# Side-chain substitutions in a nanobody against a jacalin-type lectin domain

The target, a jacalin-type lectin domain-containing protein from asterids, presents a patch of aromatic and aliphatic side chains, mostly on β-strands, interspersed with charges of both signs. A binder must cover this nonpolar surface while leaving the charged groups either paired or exposed to water.

Target sequence: METQKMLIKLGSIENTQGEVWDHQGKTEVAEIFISYGDHVINFVQFLYVENECLVLSERQGSTTIGKFFTLVKLNYPDEFLTSITGTCGLHAGRIVVKSITFGTNQGVRGPFGNKNAGVNIVGDTVFNFLMGKDRQCFGGFHGSTIKGVLESIGVYVKPTTTPRKT

Starting nanobody (VHH) sequence: QVQLQESGGGLVQPGGSLRLSCAASGRIFGDYLESWFRQAPGKEREFVAVAYQRVGATFYADSVQGRFTVSRDDAKNTVYLQMNSLKPEDTAVYYCAIRVQTGGSFQVDYWGQGTQVTVSA

Structure prediction before any mutation:
Amino acid sequence: METQKMLIKLGSIENTQGEVWDHQGKTEVAEIFISYGDHVINFVQFLYVENECLVLSERQGSTTIGKFFTLVKLNYPDEFLTSITGTCGLHAGRIVVKSITFGTNQGVRGPFGNKNAGVNIVGDTVFNFLMGKDRQCFGGFHGSTIKGVLESIGVYVKPTTTPRKT
Amino acid sequence: QVQLQESGGGLVQPGGSLRLSCAASGRIFGDYLESWFRQAPGKEREFVAVAYQRVGATFYADSVQGRFTVSRDDAKNTVYLQMNSLKPEDTAVYYCAIRVQTGGSFQVDYWGQGTQVTVSA
Repeated sequence: METQKMLIKLGSIENTQGEVWDHQGKTEVAEIFISYGDHVINFVQFLYVENECLVLSERQGSTTIGKFFTLVKLNYPDEFLTSITGTCGLHAGRIVVKSITFGTNQGVRGPFGNKNAGVNIVGDTVFNFLMGKDRQCFGGFHGSTIKGVLESIGVYVKPTTTPRKT
Repeated sequence: QVQLQESGGGLVQPGGSLRLSCAASGRIFGDYLESWFRQAPGKEREFVAVAYQRVGATFYADSVQGRFTVSRDDAKNTVYLQMNSLKPEDTAVYYCAIRVQTGGSFQVDYWGQGTQVTVSA
């Protein structure tokens, strides 16, 4: 009987208006495709490793490139995600993700999107999801999309447990 | 060194088709992105299409989605842009480009010289 580890969902939004997507359990990320504009993240798409094979996720957001596009290639398997930070705020009457930065054990990837979104705009919020310093802490991405852009993004985190004294 | 040469541009009527080619000479080590850009007079250069060879992923600008298709002939080391249902607003100089990722960051860009596409009645 294998003990199932509990995952903690960070970044849940109770009042999302868009379509929810969920990659729970996709714990090994090699590459991240991201398209972004001045005020939005057009899409994210992940290249996961599953059973030693590369598995390209569905594209989350727009099906097309916006103003900017890049590939975040992690130095997998040595490099792994440790945090995700960014900003959300109002754009075109909707709350959207405006910027994302990926933190890893080897440094920072990003920011992608409008670097100043939270500085001069009332109502923007900052998110900062810390997963931990061990590769085993990341439990997958989740989020939502609305009208062809990213509405929300979050992560699952595997808590670290210390064996009980007996 | 990598050198890129575009060909296949020209004058075409609205609704017509063209196939652009981008031949690469030299060796590219590692993973890389193959891109098509275009620049109309007085406008900034913009993305048209991107291909990632490692997993066969392709990405298109909204203005060309469903009309343009990237493909590759590995034997000829050539990338193609098939352009269908051409419109006057597709008139531009089209560039191919390769971006190489070294050590976890993109450090090297190679650009072709461009090929003119003109869509006019």

Residues are numbered sequentially along each chain, not by an antibody convention. Every structure and every effect on binding described here is a computed prediction rather than a measurement. Each design is made from, and compared with, the best so far, called the parent.

Initially, binder Y52 and F59 in CDR2 lie on the nonpolar patch, while binder D31 and R54 form salt bridges with target K73 and E31, respectively.

## D31L and T58D

D31L with T58D is predicted to impair binding severely. Binder L31 still touches target K73 but cannot form the salt bridge, while D58 keeps the backbone hydrogen bond to target R59. These modest changes do not explain so large a decline.

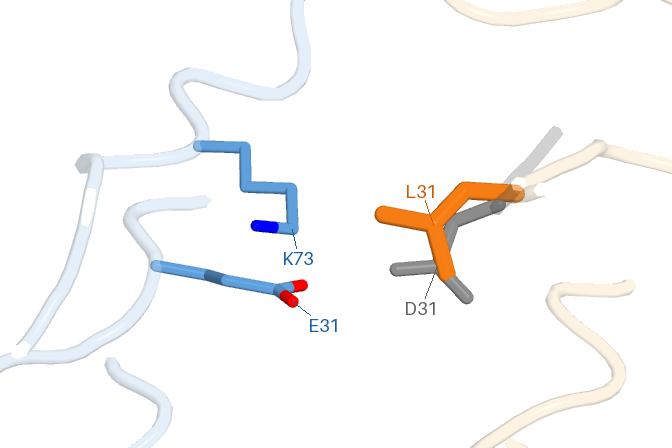
D31L beside target E31 and K73, with the old side chain gray, the new one orange and target residues blue. Throughout, dashed lines are the polar contacts of just the one model drawn; a bond that most other predictions lack is treated as absent in the text.

## R54K, A57V and Q107E

With R54K, A57V and Q107E, predicted affinity is higher, and this design becomes the parent. Binder A57 only grazes target L56, whereas valine rests against both L56 and F33, plausibly burying more nonpolar surface. Binder K54 keeps the salt bridge to target E31 but leaves target L54. Position 107 makes no lasting contact with either side chain.

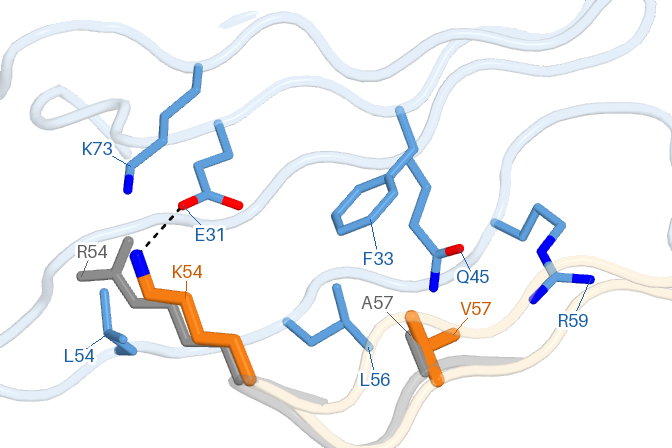
R54K and A57V among target E31, F33, L54 and L56.

## V57D and F106L

The V57D, F106L design scores far below the parent. Binder D57 gains a hydrogen bond to target Q45 and a salt bridge to R59 but loses F33. Binder L106 gives up the phenylalanine's contacts with target L71 and K73. The new polar pairs apparently cannot repay the lost packing and the cost of desolvating a carboxylate.

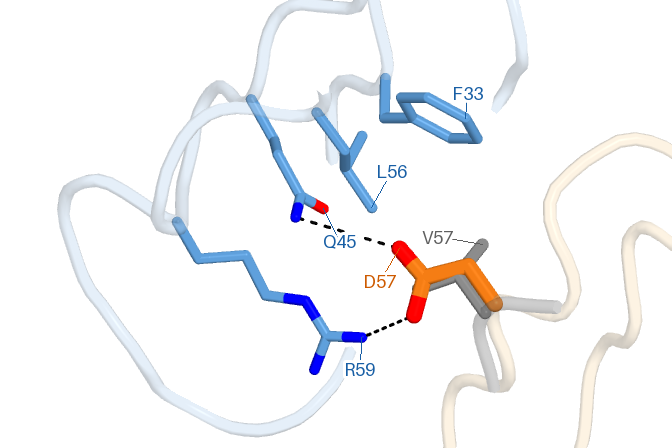
V57D with target F33, Q45, L56 and R59.

## V50F, Y52R and F59M

The modelled interface deteriorates sharply with V50F, Y52R and F59M. In the parent, binder V50 touches target F69, Y52 covers target E31, F33 and L71, and F59 meets target F33, F43, R59, I65 and F69. The variant cannot be placed reliably, so the loss of both rings is only a possible cause.

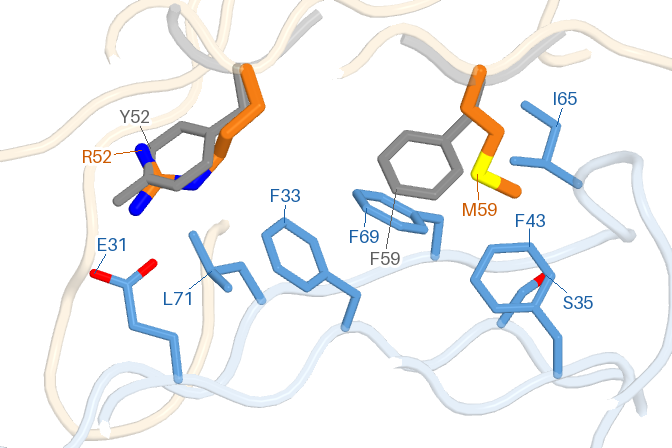
F59M and Y52R laid onto the parent's pose, near target E31, F33, F43 and F69.

## F59E and F106M

Combining F59E and F106M makes predicted affinity much lower. Binder E59 forms a salt bridge with target R59 and retains F43 and I65, but no longer reaches F33 or F69. Binder M106 disengages from target L71 and K73. A charge pair seems a poor exchange for aromatic packing, although the two effects cannot be separated.

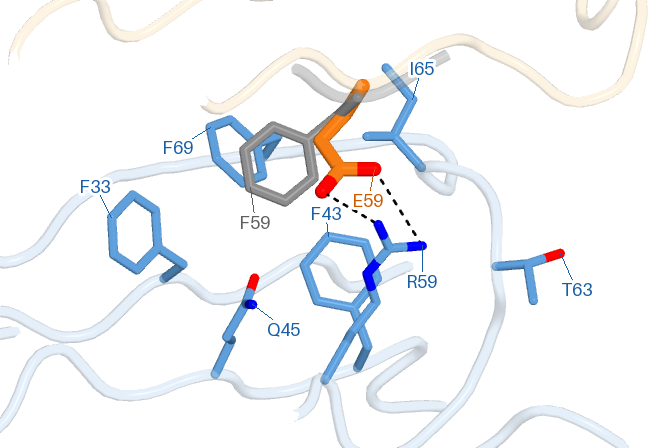
F59E amid target F33, F43, R59, I65 and F69.

## Y52W, T58E and R99T

A design carrying Y52W, T58E and R99T greatly underperforms in silico. Its binding orientation is uncertain, leaving no dependable contacts to interpret. Tryptophan is bulkier than binder Y52 and lacks its hydroxyl, which may disrupt the hydrogen bond to target E31, but the other substitutions could also contribute.

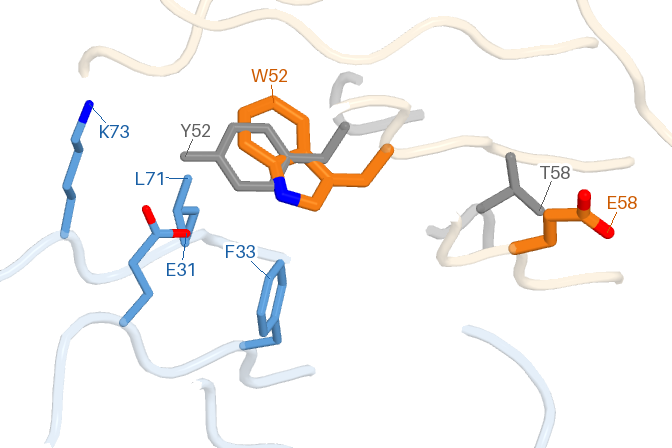
Y52W and T58E with target E31, F33, L71 and K73.

## V50M, Y52F and V55P

V50M, Y52F and V55P together score far below the parent, and no trustworthy complex emerges. Binder F52 keeps a ring but cannot donate tyrosine's hydrogen bond to target E31. Methionine might also crowd target F69, and proline might distort CDR2 near target L47.

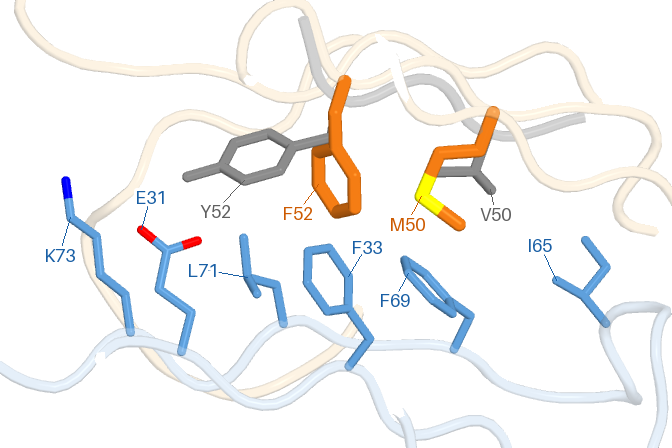
Y52F and V50M superimposed on the parent's pose, near target E31, F33, F69 and L71.

## V55I and S105V

V55I with S105V is predicted to improve binding, and both are carried forward. Binder V55 contacts target L47 alone, whereas isoleucine, one carbon larger, also reaches F33 and L56. Position 105 has no stable contact before or after, so fuller hydrophobic coverage by I55 is the likelier explanation.

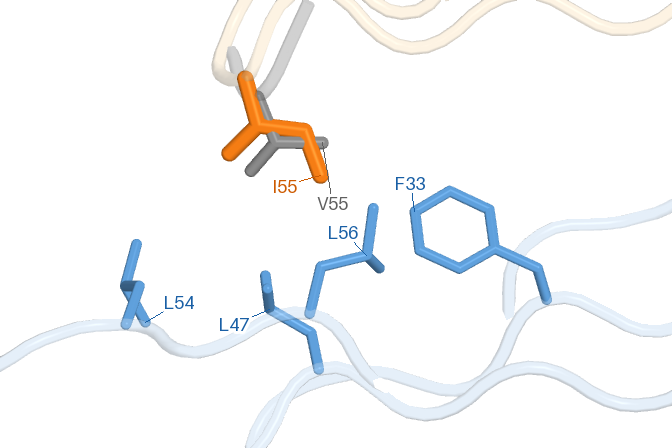
V55I beside target F33, L47, L54 and L56.

## I55M and G103D

Predicted affinity is lower with I55M and G103D. Binder M55 keeps target L47 but trades F33 and L56 for L54. Binder D103 loses glycine's backbone hydrogen bond to target R109 and only skims the surface. Either change could account for the decline.

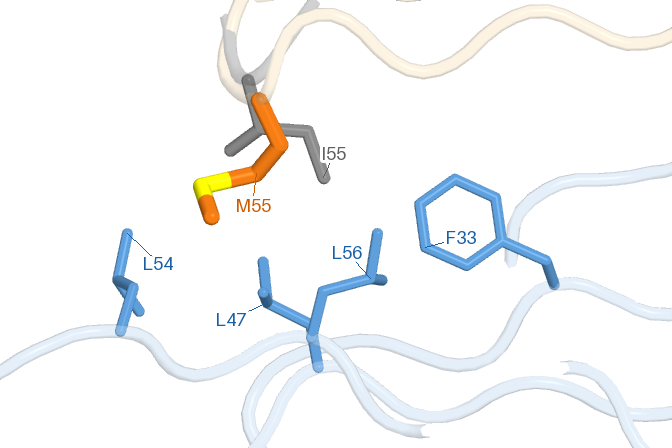
I55M beside target F33, L47, L54 and L56.

## G56D, Q101D and D109A

The modelled interface improves with G56D, Q101D and D109A, giving a new parent. Binder positions 56 and 109 make no persistent contact, and D101 leaves target L71 and merely brushes K73.

The gains lie elsewhere: binder R99 hydrogen-bonds to the backbone of target F69, binder G104 pairs backbones with target K73, and binder V105 settles against target T70. Although I55 loses target F33, better seating of CDR3 may outweigh this.

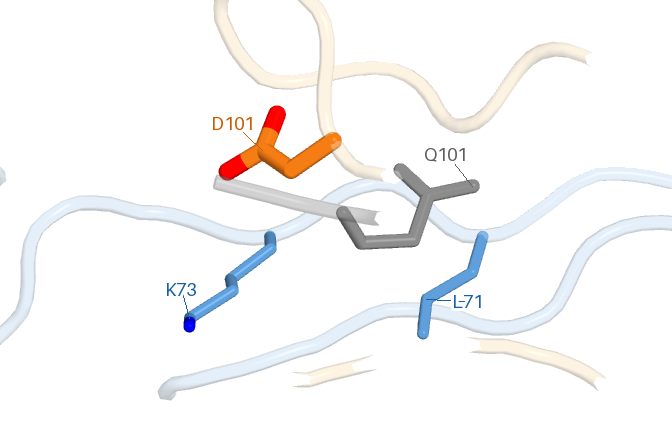
Q101D near target L71 and K73.

## Y52I, I55V and F59D

Y52I, I55V and F59D are predicted to impair binding greatly, and the nanobody has no well-defined placement. Valine at 55 is accommodated in earlier parents, so suspicion falls on removing both aromatic rings and bringing a carboxylate toward target F33, F43 and F69.

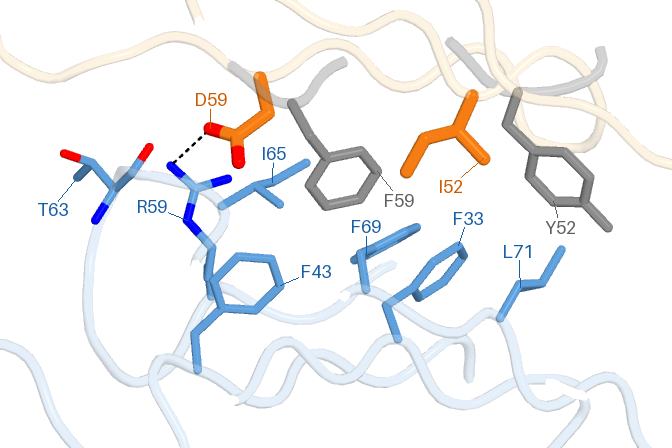
F59D and Y52I with target F33, F43, R59, F69 and L71.

## D31S and R99K

The D31S, R99K design scores about level with the parent, which is retained. Binder K99 preserves the hydrogen bond to the backbone of target F69. Binder S31 loses the salt bridge to target K73 but also removes a negative charge near target E31, and these effects may cancel.

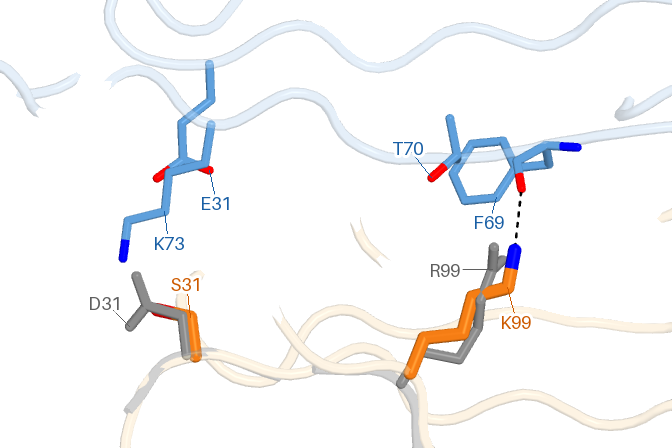
R99K and D31S with target E31, F69, T70 and K73.

## D31Y, G104Y and V105Q

Predicted affinity is essentially unchanged by D31Y, G104Y and V105Q, and none is kept. Binder Y31 loses the salt bridge to target K73. Binder Y104 exchanges backbone pairing with target K73 for packing and hydrogen bonds at target R109 and G110, while Q105 adds a hydrogen bond to target T70. Gains and losses appear to balance.

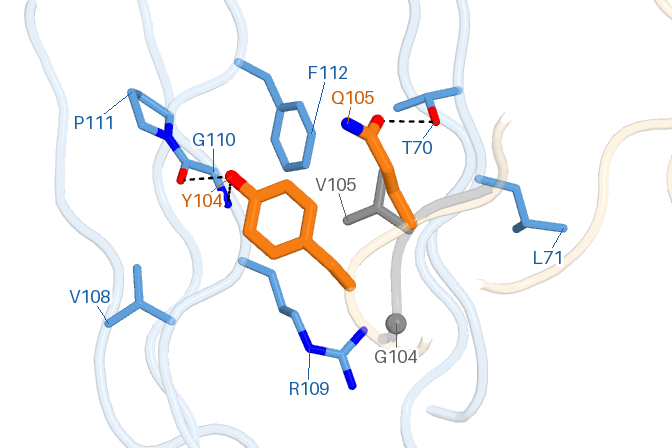
G104Y and V105Q near target T70, R109 and G110.

## D31Q, I55L and F106I

With D31Q, I55L and F106I, the design underperforms in silico by a wide margin. Binder Q31 replaces the salt bridge to target K73 with a hydrogen bond, and L55 shifts from target L56 to F33, which binder V57 no longer touches. Binder I106 still meets target L71 but loses K73 and the backbone hydrogen bonds to T70 and L71. Binder G104 and V105 also detach, suggesting that CDR3 loosens.

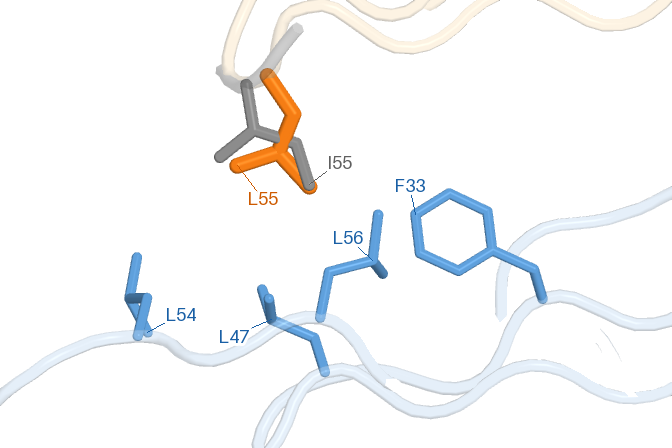
I55L beside target F33, L47, L54 and L56.

## K54F and F59I

K54F with F59I scores far below the parent, with no reliable binding geometry. Phenylalanine cannot reproduce the salt bridge from binder K54 to target E31, and isoleucine probably cannot span the surface that binder F59 covers. Either loss may be responsible.

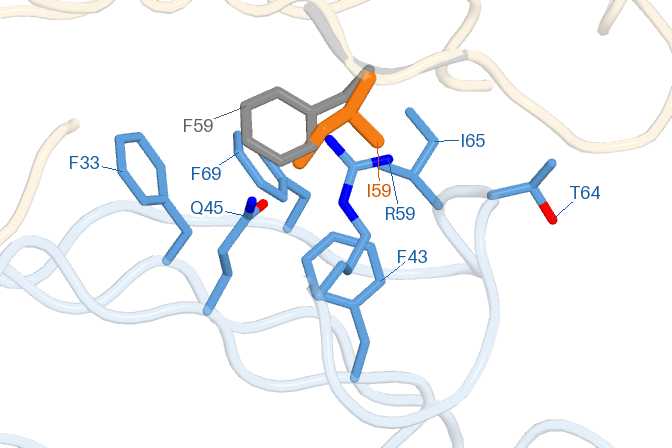
F59I laid onto the parent's pose, among target F33, F43, R59, I65 and F69.

## R54K, V55I, G56D, A57V, Q101D, S105V, Q107E and D109A

The best design carries these eight substitutions, and its predicted affinity is far higher than that of the starting nanobody.

Final sequence: QVQLQESGGGLVQPGGSLRLSCAASGRIFGDYLESWFRQAPGKEREFVAVAYQKIDVTFYADSVQGRFTVSRDDAKNTVYLQMNSLKPEDTAVYYCAIRVDTGGVFEVAYWGQGTQVTVSA

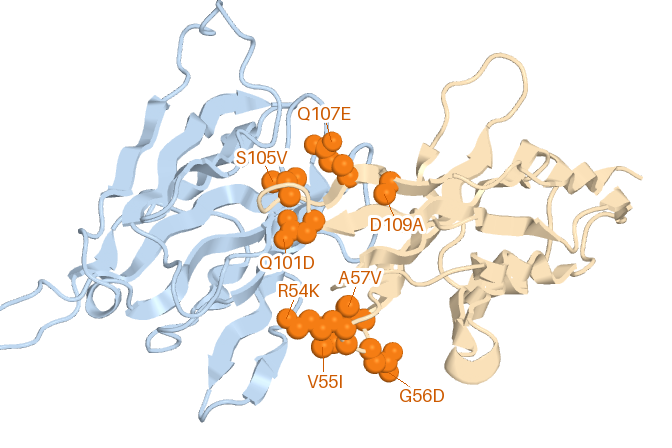
The final complex, with the target pale blue, the binder pale orange and side chains that differ from the start as orange spheres.

## What the predictions favor

The predictions favor an aromatic core: binder Y52 against target E31, F33 and L71, binder F59 among target F33, F43, I65 and F69, and binder F106 on target L71 and K73. Every design replacing one of these scores far lower, although none changes it alone.

Around this core, they favor β-branched hydrophobic residues, with binder I55 and V57 together covering target F33, L47 and L56. The best design also keeps a positive charge at binder position 54 opposite target E31, and hydrogen-bonds CDR3 to the target backbone at F69, L71 and K73. Binder positions 31, 99, 104 and 105 appear more tolerant, at least in some combinations.

The changes to avoid are removing the core rings, placing acidic side chains at binder positions 57 or 59, and exchanging I55 for methionine or leucine, with the caveat that each is seen only alongside other substitutions. In these models, a new salt bridge to target R59 does not make up for lost hydrophobic contact.